Scientist: The target is a GNAT family acetyltransferase from Bacillota.

Target sequence: MLTIRPASLSDAQAIQAIYTPYVEKTAFTFEYEVPSVQEFEKRICKTLEKYPYLVAEENGQVLGYAYASTYYARTAYDWTTELSIYVAKEARGQGIGSALYTALEEELQARGYLRFLACIAVPNEASISMHEKRGYVQVAHFPKIGYKFNKWHDIVWMQKTIDGPVRKIQ

Starting minibinder: MSRYRGLRGADRRSKHRRLRRLIKEADTPEGRRALEAFLATLPPDERAYAGAVAETILVLRARERAERR

Backbone model:
Amino acid sequence: MLTIRPASLSDAQAIQAIYTPYVEKTAFTFEYEVPSVQEFEKRICKTLEKYPYLVAEENGQVLGYAYASTYYARTAYDWTTELSIYVAKEARGQGIGSALYTALEEELQARGYLRFLACIAVPNEASISMHEKRGYVQVAHFPKIGYKFNKWHDIVWMQKTIDGPVRKIQ
Amino acid sequence: MSRYRGLRGADRRSKHRRLRRLIKEADTPEGRRALEAFLATLPPDERAYAGAVAETILVLRARERAERR
């Protein structure tokens, strides 16, 4: 049975393992080097101070993770957050990403966030389609903005709007 | 599917503010007792989520302090 729960420090090694092929074999992240397990521990804790950081696990195995982060520091953006998701290669196509995104969006909405952003390196039709099905709309295209693997890559931004009162974020 | 759920209800925003403050102040025995008392007021599913978050943050903070001594 699949469980969605907050990440703990003991998840850092599994999270690193899921992230590693994205760093080493794709431009879907613009990081060049895989962060250490200790760096993931720090990122998990820093994120949890303000945002959800969730893992999906089954039979003791972490199959994917998702978290939110600050889009930009200025106060006018306090109700805006960027969502990130990574699913283990062997776990794709099994609804893991959808389950994580549903849980993350529900936690963010419960906390009062009203604008959700995803930054997607393109081409990536699977990610774009998944976000469109969840109600995201492309709002920007930055051509040739990131350099990796001897090539410039484009990104798009996709945005979901949540209706609700503007209240101080918690 | 089983899912831990964060703080809920009409007072969820005030509960989040209080949890963040209590975690920040949990470096003293008095602060840790206040955090535990707050967690004990939560329904079981909210307590499990909030407790897991608090434990993760406090464990790393304690390890980092020990490493600097």

Colleague: All structures and binding effects here are inferred by computation, not observed.

Scientist: In the first trial, does H16L weaken the binder's hold?

Colleague: Yes, the predicted hold is far weaker. Leucine rests against target Arg111 as histidine did in the binder's first helix, but binder Ser2 loses its backbone hydrogen bonds to target Leu2 and Ile4. Histidine's polar ring may suit an arginine neighbor better.

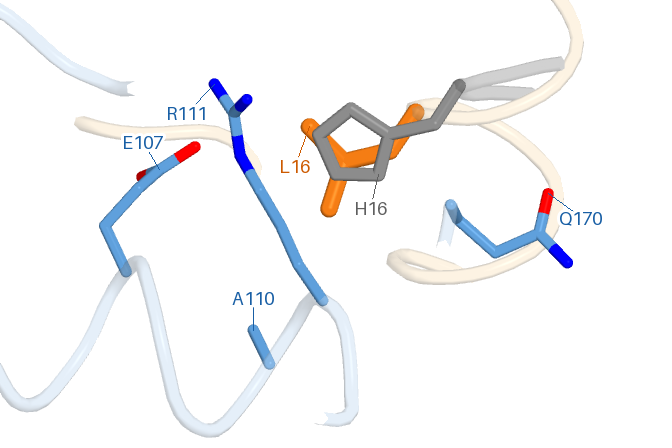
H16L near target Arg111, with the old side chain gray, the new one orange and target residues blue. These views use one predicted model apiece and draw its polar contacts as dashes; a bond that most other predictions lack is treated as absent in the text.

Scientist: Does R12E impair binding?

Colleague: Yes, predicted binding suffers greatly. Arg12, in the same helix, hydrogen-bonds to the backbone of target Ala110. Glutamate keeps the packing there but loses that bond and brings negative charge near target Glu107, probably causing repulsion.

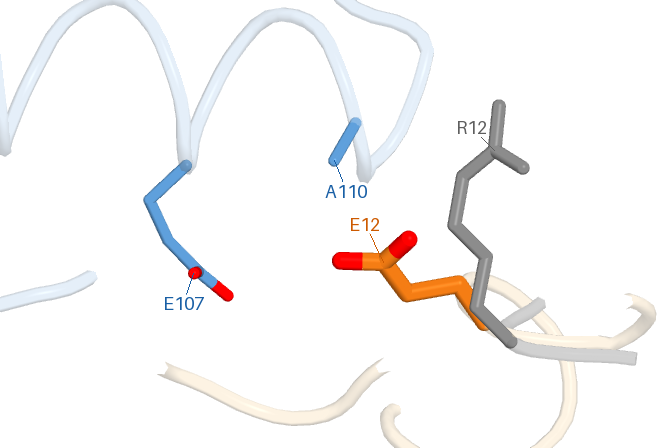
R12E near target Glu107 and Ala110.

Scientist: What is the impact of R17I?

Colleague: Predicted binding strength decreases. This first-helix side chain trades contact with target Gln170 for Ile169. Binder Ser2 again loses its backbone bonds, which may matter more than the local swap.

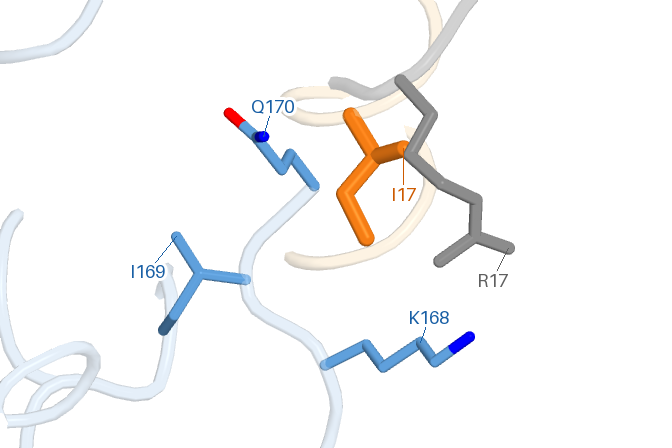
R17I near target Ile169 and Gln170.

Scientist: Does R63W loosen the hold?

Colleague: Yes, the modelled hold is far weaker. Arg63, in the binder's third helix, forms a salt bridge with target Glu41. Bulky, neutral tryptophan cannot replace that pairing, a plausible cause, though no reliable bound arrangement emerges to inspect.

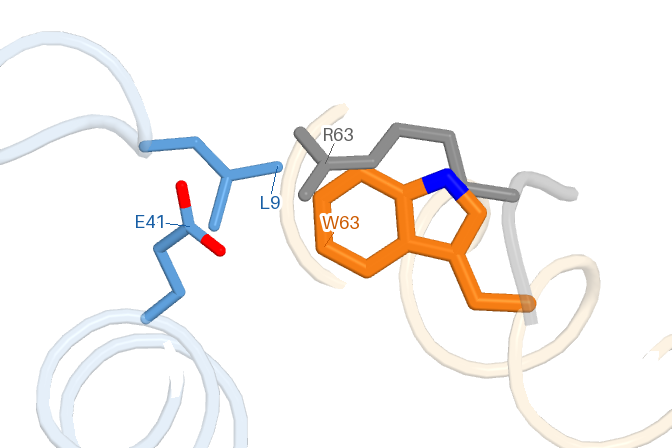
R63W near target Leu9 and Glu41.

Scientist: Is binding impaired by T56R?

Colleague: Yes, severely in the prediction. Thr56, also in the third helix, nestles against target Ser8, Leu9 and Leu48. The variant cannot be placed with confidence, but a long, charged arginine probably fits this partly hydrophobic spot poorly.

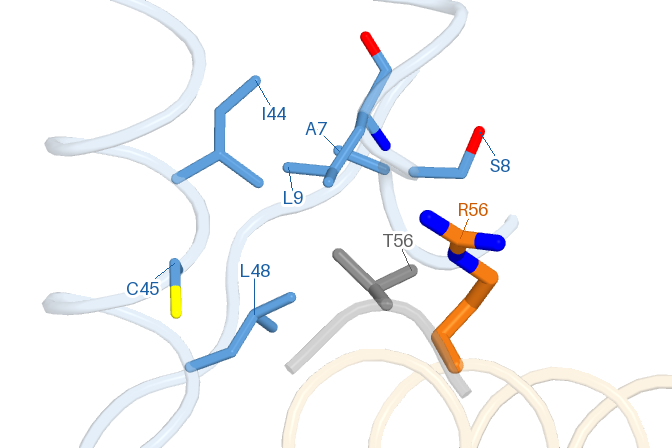
T56R near target Ser8, Leu9 and Leu48.

Scientist: How does R17A affect binding strength?

Colleague: It is predicted to fall. Alanine still touches target Gln170, so local contacts explain little. Farther away, binder Ser2 and Arg3 lose contacts with target Ile4.

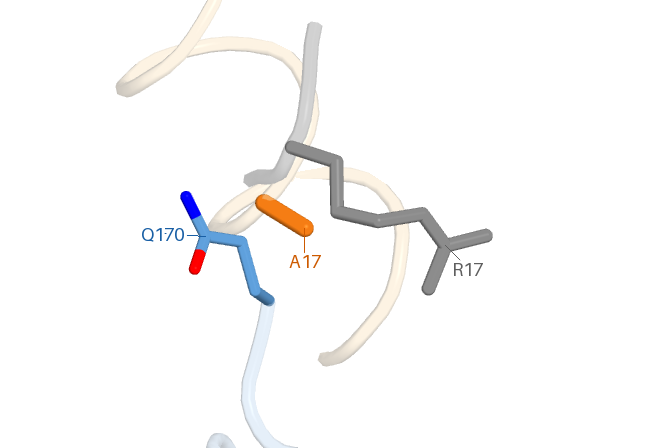
R17A near target Gln170.

Scientist: Does S2K reduce the hold?

Colleague: No, the predicted hold becomes firmer, so this becomes the parent sequence. In the binder's opening loop, lysine keeps serine's backbone bonds to target Leu2 and Ile4 and its contact with target Met1. Binder Tyr4 gains packing on target Thr3. Perhaps the loop sits better, but lysine itself finds no new partner.

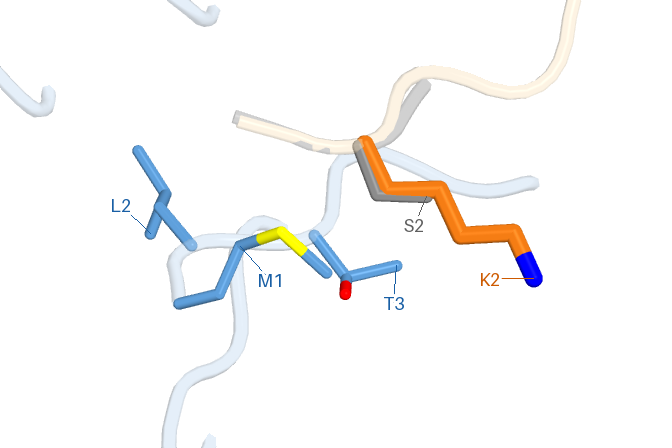
S2K near target Met1, Leu2 and Thr3.

Scientist: With Lys2 in place, does L60Y impair binding?

Colleague: No, it improves computed binding and joins the parent sequence. Tyrosine keeps leucine's contacts with target Leu9, Lys42 and Cys45 and also reaches Glu41. Nearby, binder Ile57 gains contact with target Cys45, and binder Arg61 forms a salt bridge with target Glu49. A larger ring with a polar tip seems to suit this mixed hydrophobic and charged surface, perhaps seating the third helix better.

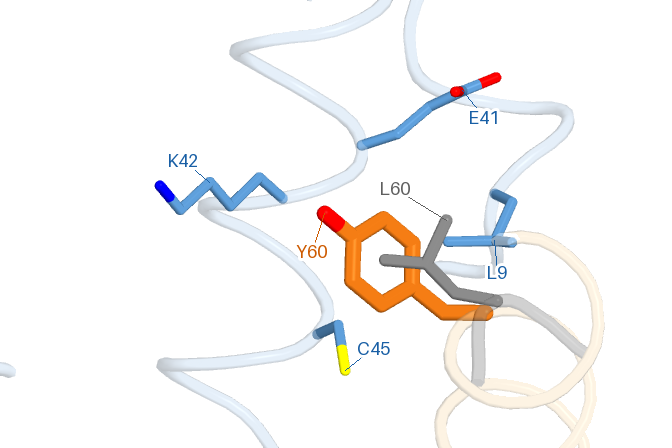
L60Y near target Leu9, Glu41, Lys42 and Cys45.

Scientist: What does A52G do to binding strength?

Colleague: Predicted strength drops sharply. Ala52 only grazes target Pro6, glycine makes no lasting contact, and binder Arg8 slips off target Ala110. That seems little for such a loss, so glycine's flexibility may be destabilizing the third helix.

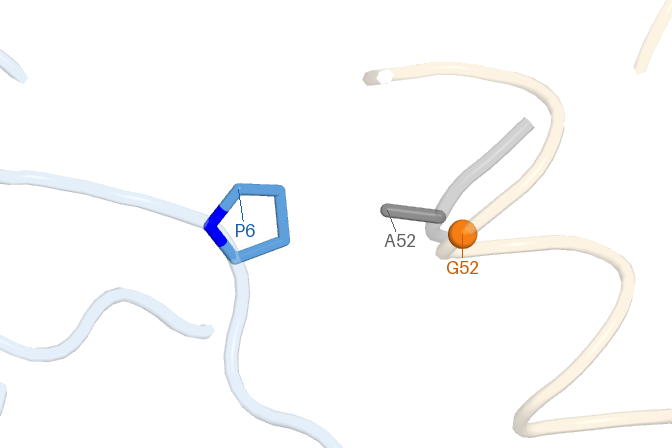
A52G near target Pro6.

Scientist: Does Y4N weaken the hold?

Colleague: Yes, the modelled hold is reduced. Tyr4, in the opening loop, lies across target Thr3, Arg5 and Pro6 and makes a backbone bond with Ile4. The smaller asparagine keeps only the Arg5 contact. Binder Arg8 also loses its salt bridge to target Glu107, and binder Arg12 its bond to target Ala110.

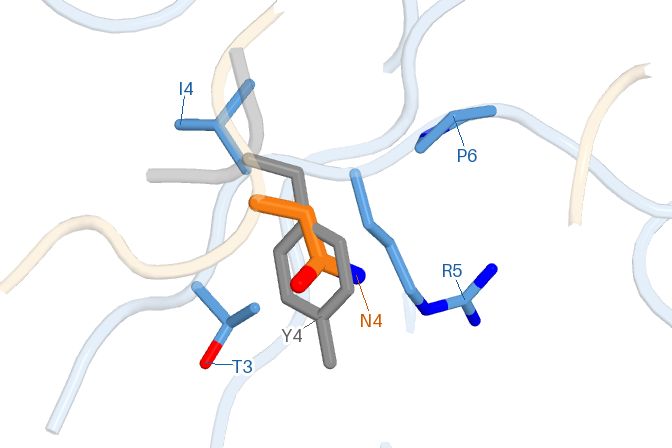
Y4N near target Thr3, Ile4, Arg5 and Pro6.

Scientist: And does Y4R impair binding?

Colleague: Yes, binding is expected to weaken. Arginine retains the backbone bond and the contact with target Arg5, yet packing on Thr3 and Pro6 disappears, as does binder Arg8's salt bridge. Both replacements suggest that the broad aromatic ring helps position the loop.

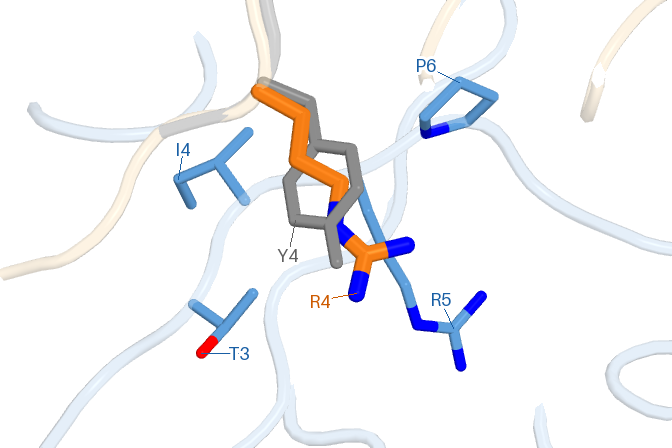
Y4R near target Thr3, Ile4, Arg5 and Pro6.

Scientist: What impact does R17I have on the current parent sequence?

Colleague: Predicted strength is about the same, and the edit is not kept. Isoleucine now retains target Gln170 while adding Ile169, and the opening loop keeps its contacts. The cost of this edit apparently depends on the rest of the binder.

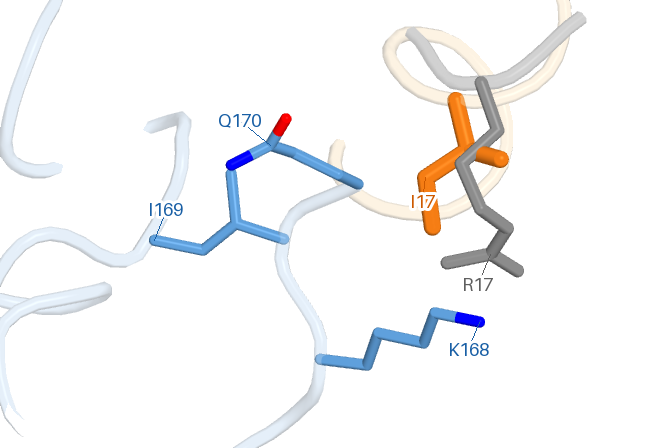
R17I near target Ile169 and Gln170.

Scientist: Does K2M reduce the hold?

Colleague: Yes, the predicted hold weakens. Methionine packs against target Ile4 but gives up the backbone bonds to Leu2 and Ile4, and binder Arg3 loses its salt bridge with target Glu106. A hydrophobic side chain may pull the loop out of alignment, whereas polar serine and lysine both allow those bonds.

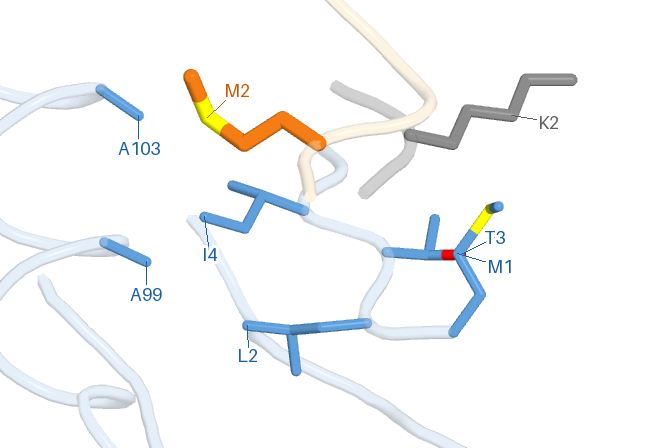
K2M near target Leu2 and Ile4.

Scientist: Is R17H harmful to binding?

Colleague: No, computed binding is essentially intact, and the parent sequence stays. Histidine contacts target Gln170 as arginine did, while binder Arg20 gains a hydrogen bond to that residue's backbone, with no clear benefit.

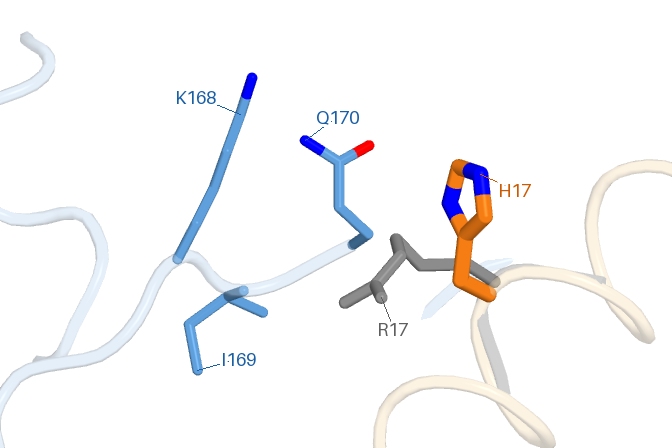
R17H near target Gln170.

Scientist: How does R13E change binding strength?

Colleague: Predicted strength decreases. Arg13, in the first helix, lies against target Arg167 despite their like charges. Glutamate forms a salt bridge there and touches target Arg111 and Gly112, while binder Tyr4 loses target Pro6. The new pairing may shift the binder at the loop's expense, but the contacts do not settle it.

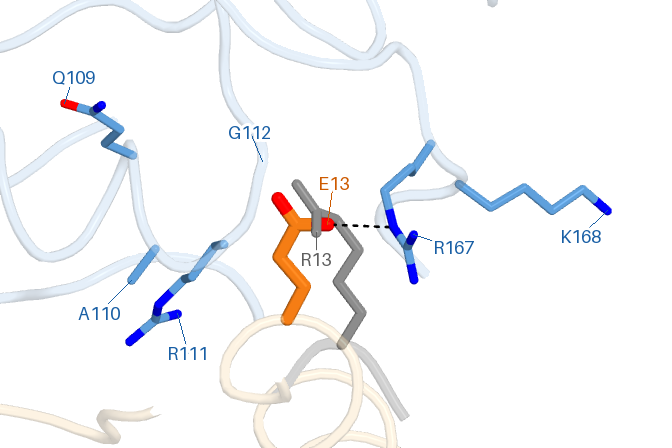
R13E near target Arg111, Gly112 and Arg167.

Scientist: Does T56G loosen the hold?

Colleague: Yes, the predicted hold is far weaker. Glycine loses threonine's packing on target Ser8 and Leu48 and only brushes Leu9. It probably leaves a gap and makes the helix more flexible. Together with the arginine result, this suggests a site for a compact side chain.

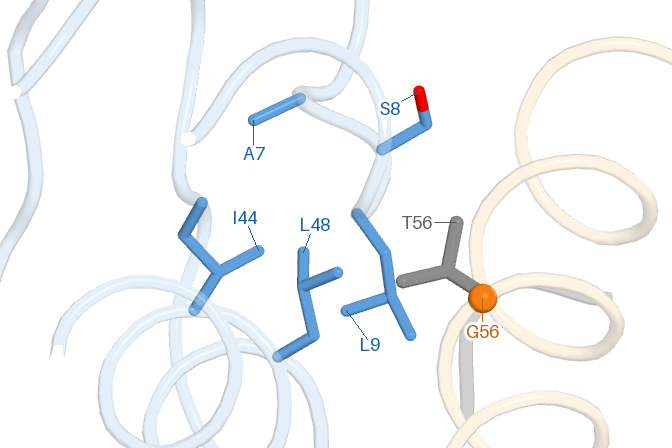
T56G near target Ser8, Leu9 and Leu48.

Scientist: Which design is best overall?

Colleague: The one carrying S2K and L60Y, which is predicted to bind far better than the start, with a confidently modelled interface.

Final sequence: MKRYRGLRGADRRSKHRRLRRLIKEADTPEGRRALEAFLATLPPDERAYAGAVAETILVYRARERAERR

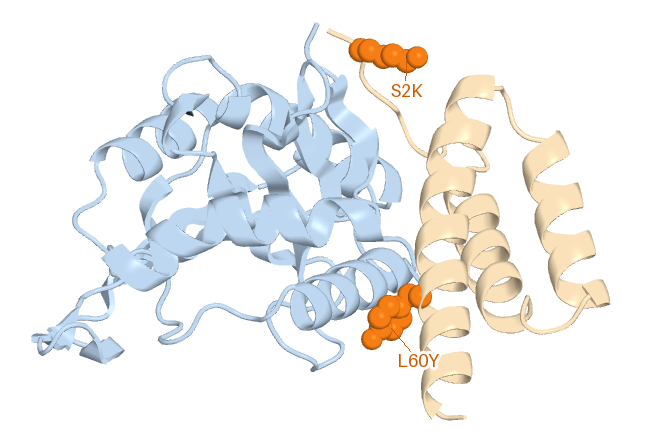
The final complex, with the target pale blue, the binder pale orange and the changed side chains as orange spheres.

Scientist: What does this target want from a binder?

Colleague: The predictions favor an opening loop whose backbone pairs with target Leu2 and Ile4, with lysine at binder position 2 and tyrosine at 4. Binder Arg3 and Arg8 meet target Glu106 and Glu107, though neither is tested by an edit. In the first helix, they favor Arg12 bonding to target Ala110, His16 beside target Arg111, and arginine over glutamate at 13. Position 17 is more tolerant once both retained edits are present.

In the third helix, they favor alanine at 52, compact threonine at 56, tyrosine at 60 and arginine at 63 opposite target Glu41. Binder Tyr49, Val53, Ile57 and Val59, also untested, pack across target Pro6, Leu9 and Leu48. The predictions disfavor glycine at 52 or 56, arginine at 56, tryptophan at 63, glutamate at 12, and hydrophobic swaps at 2 or 16.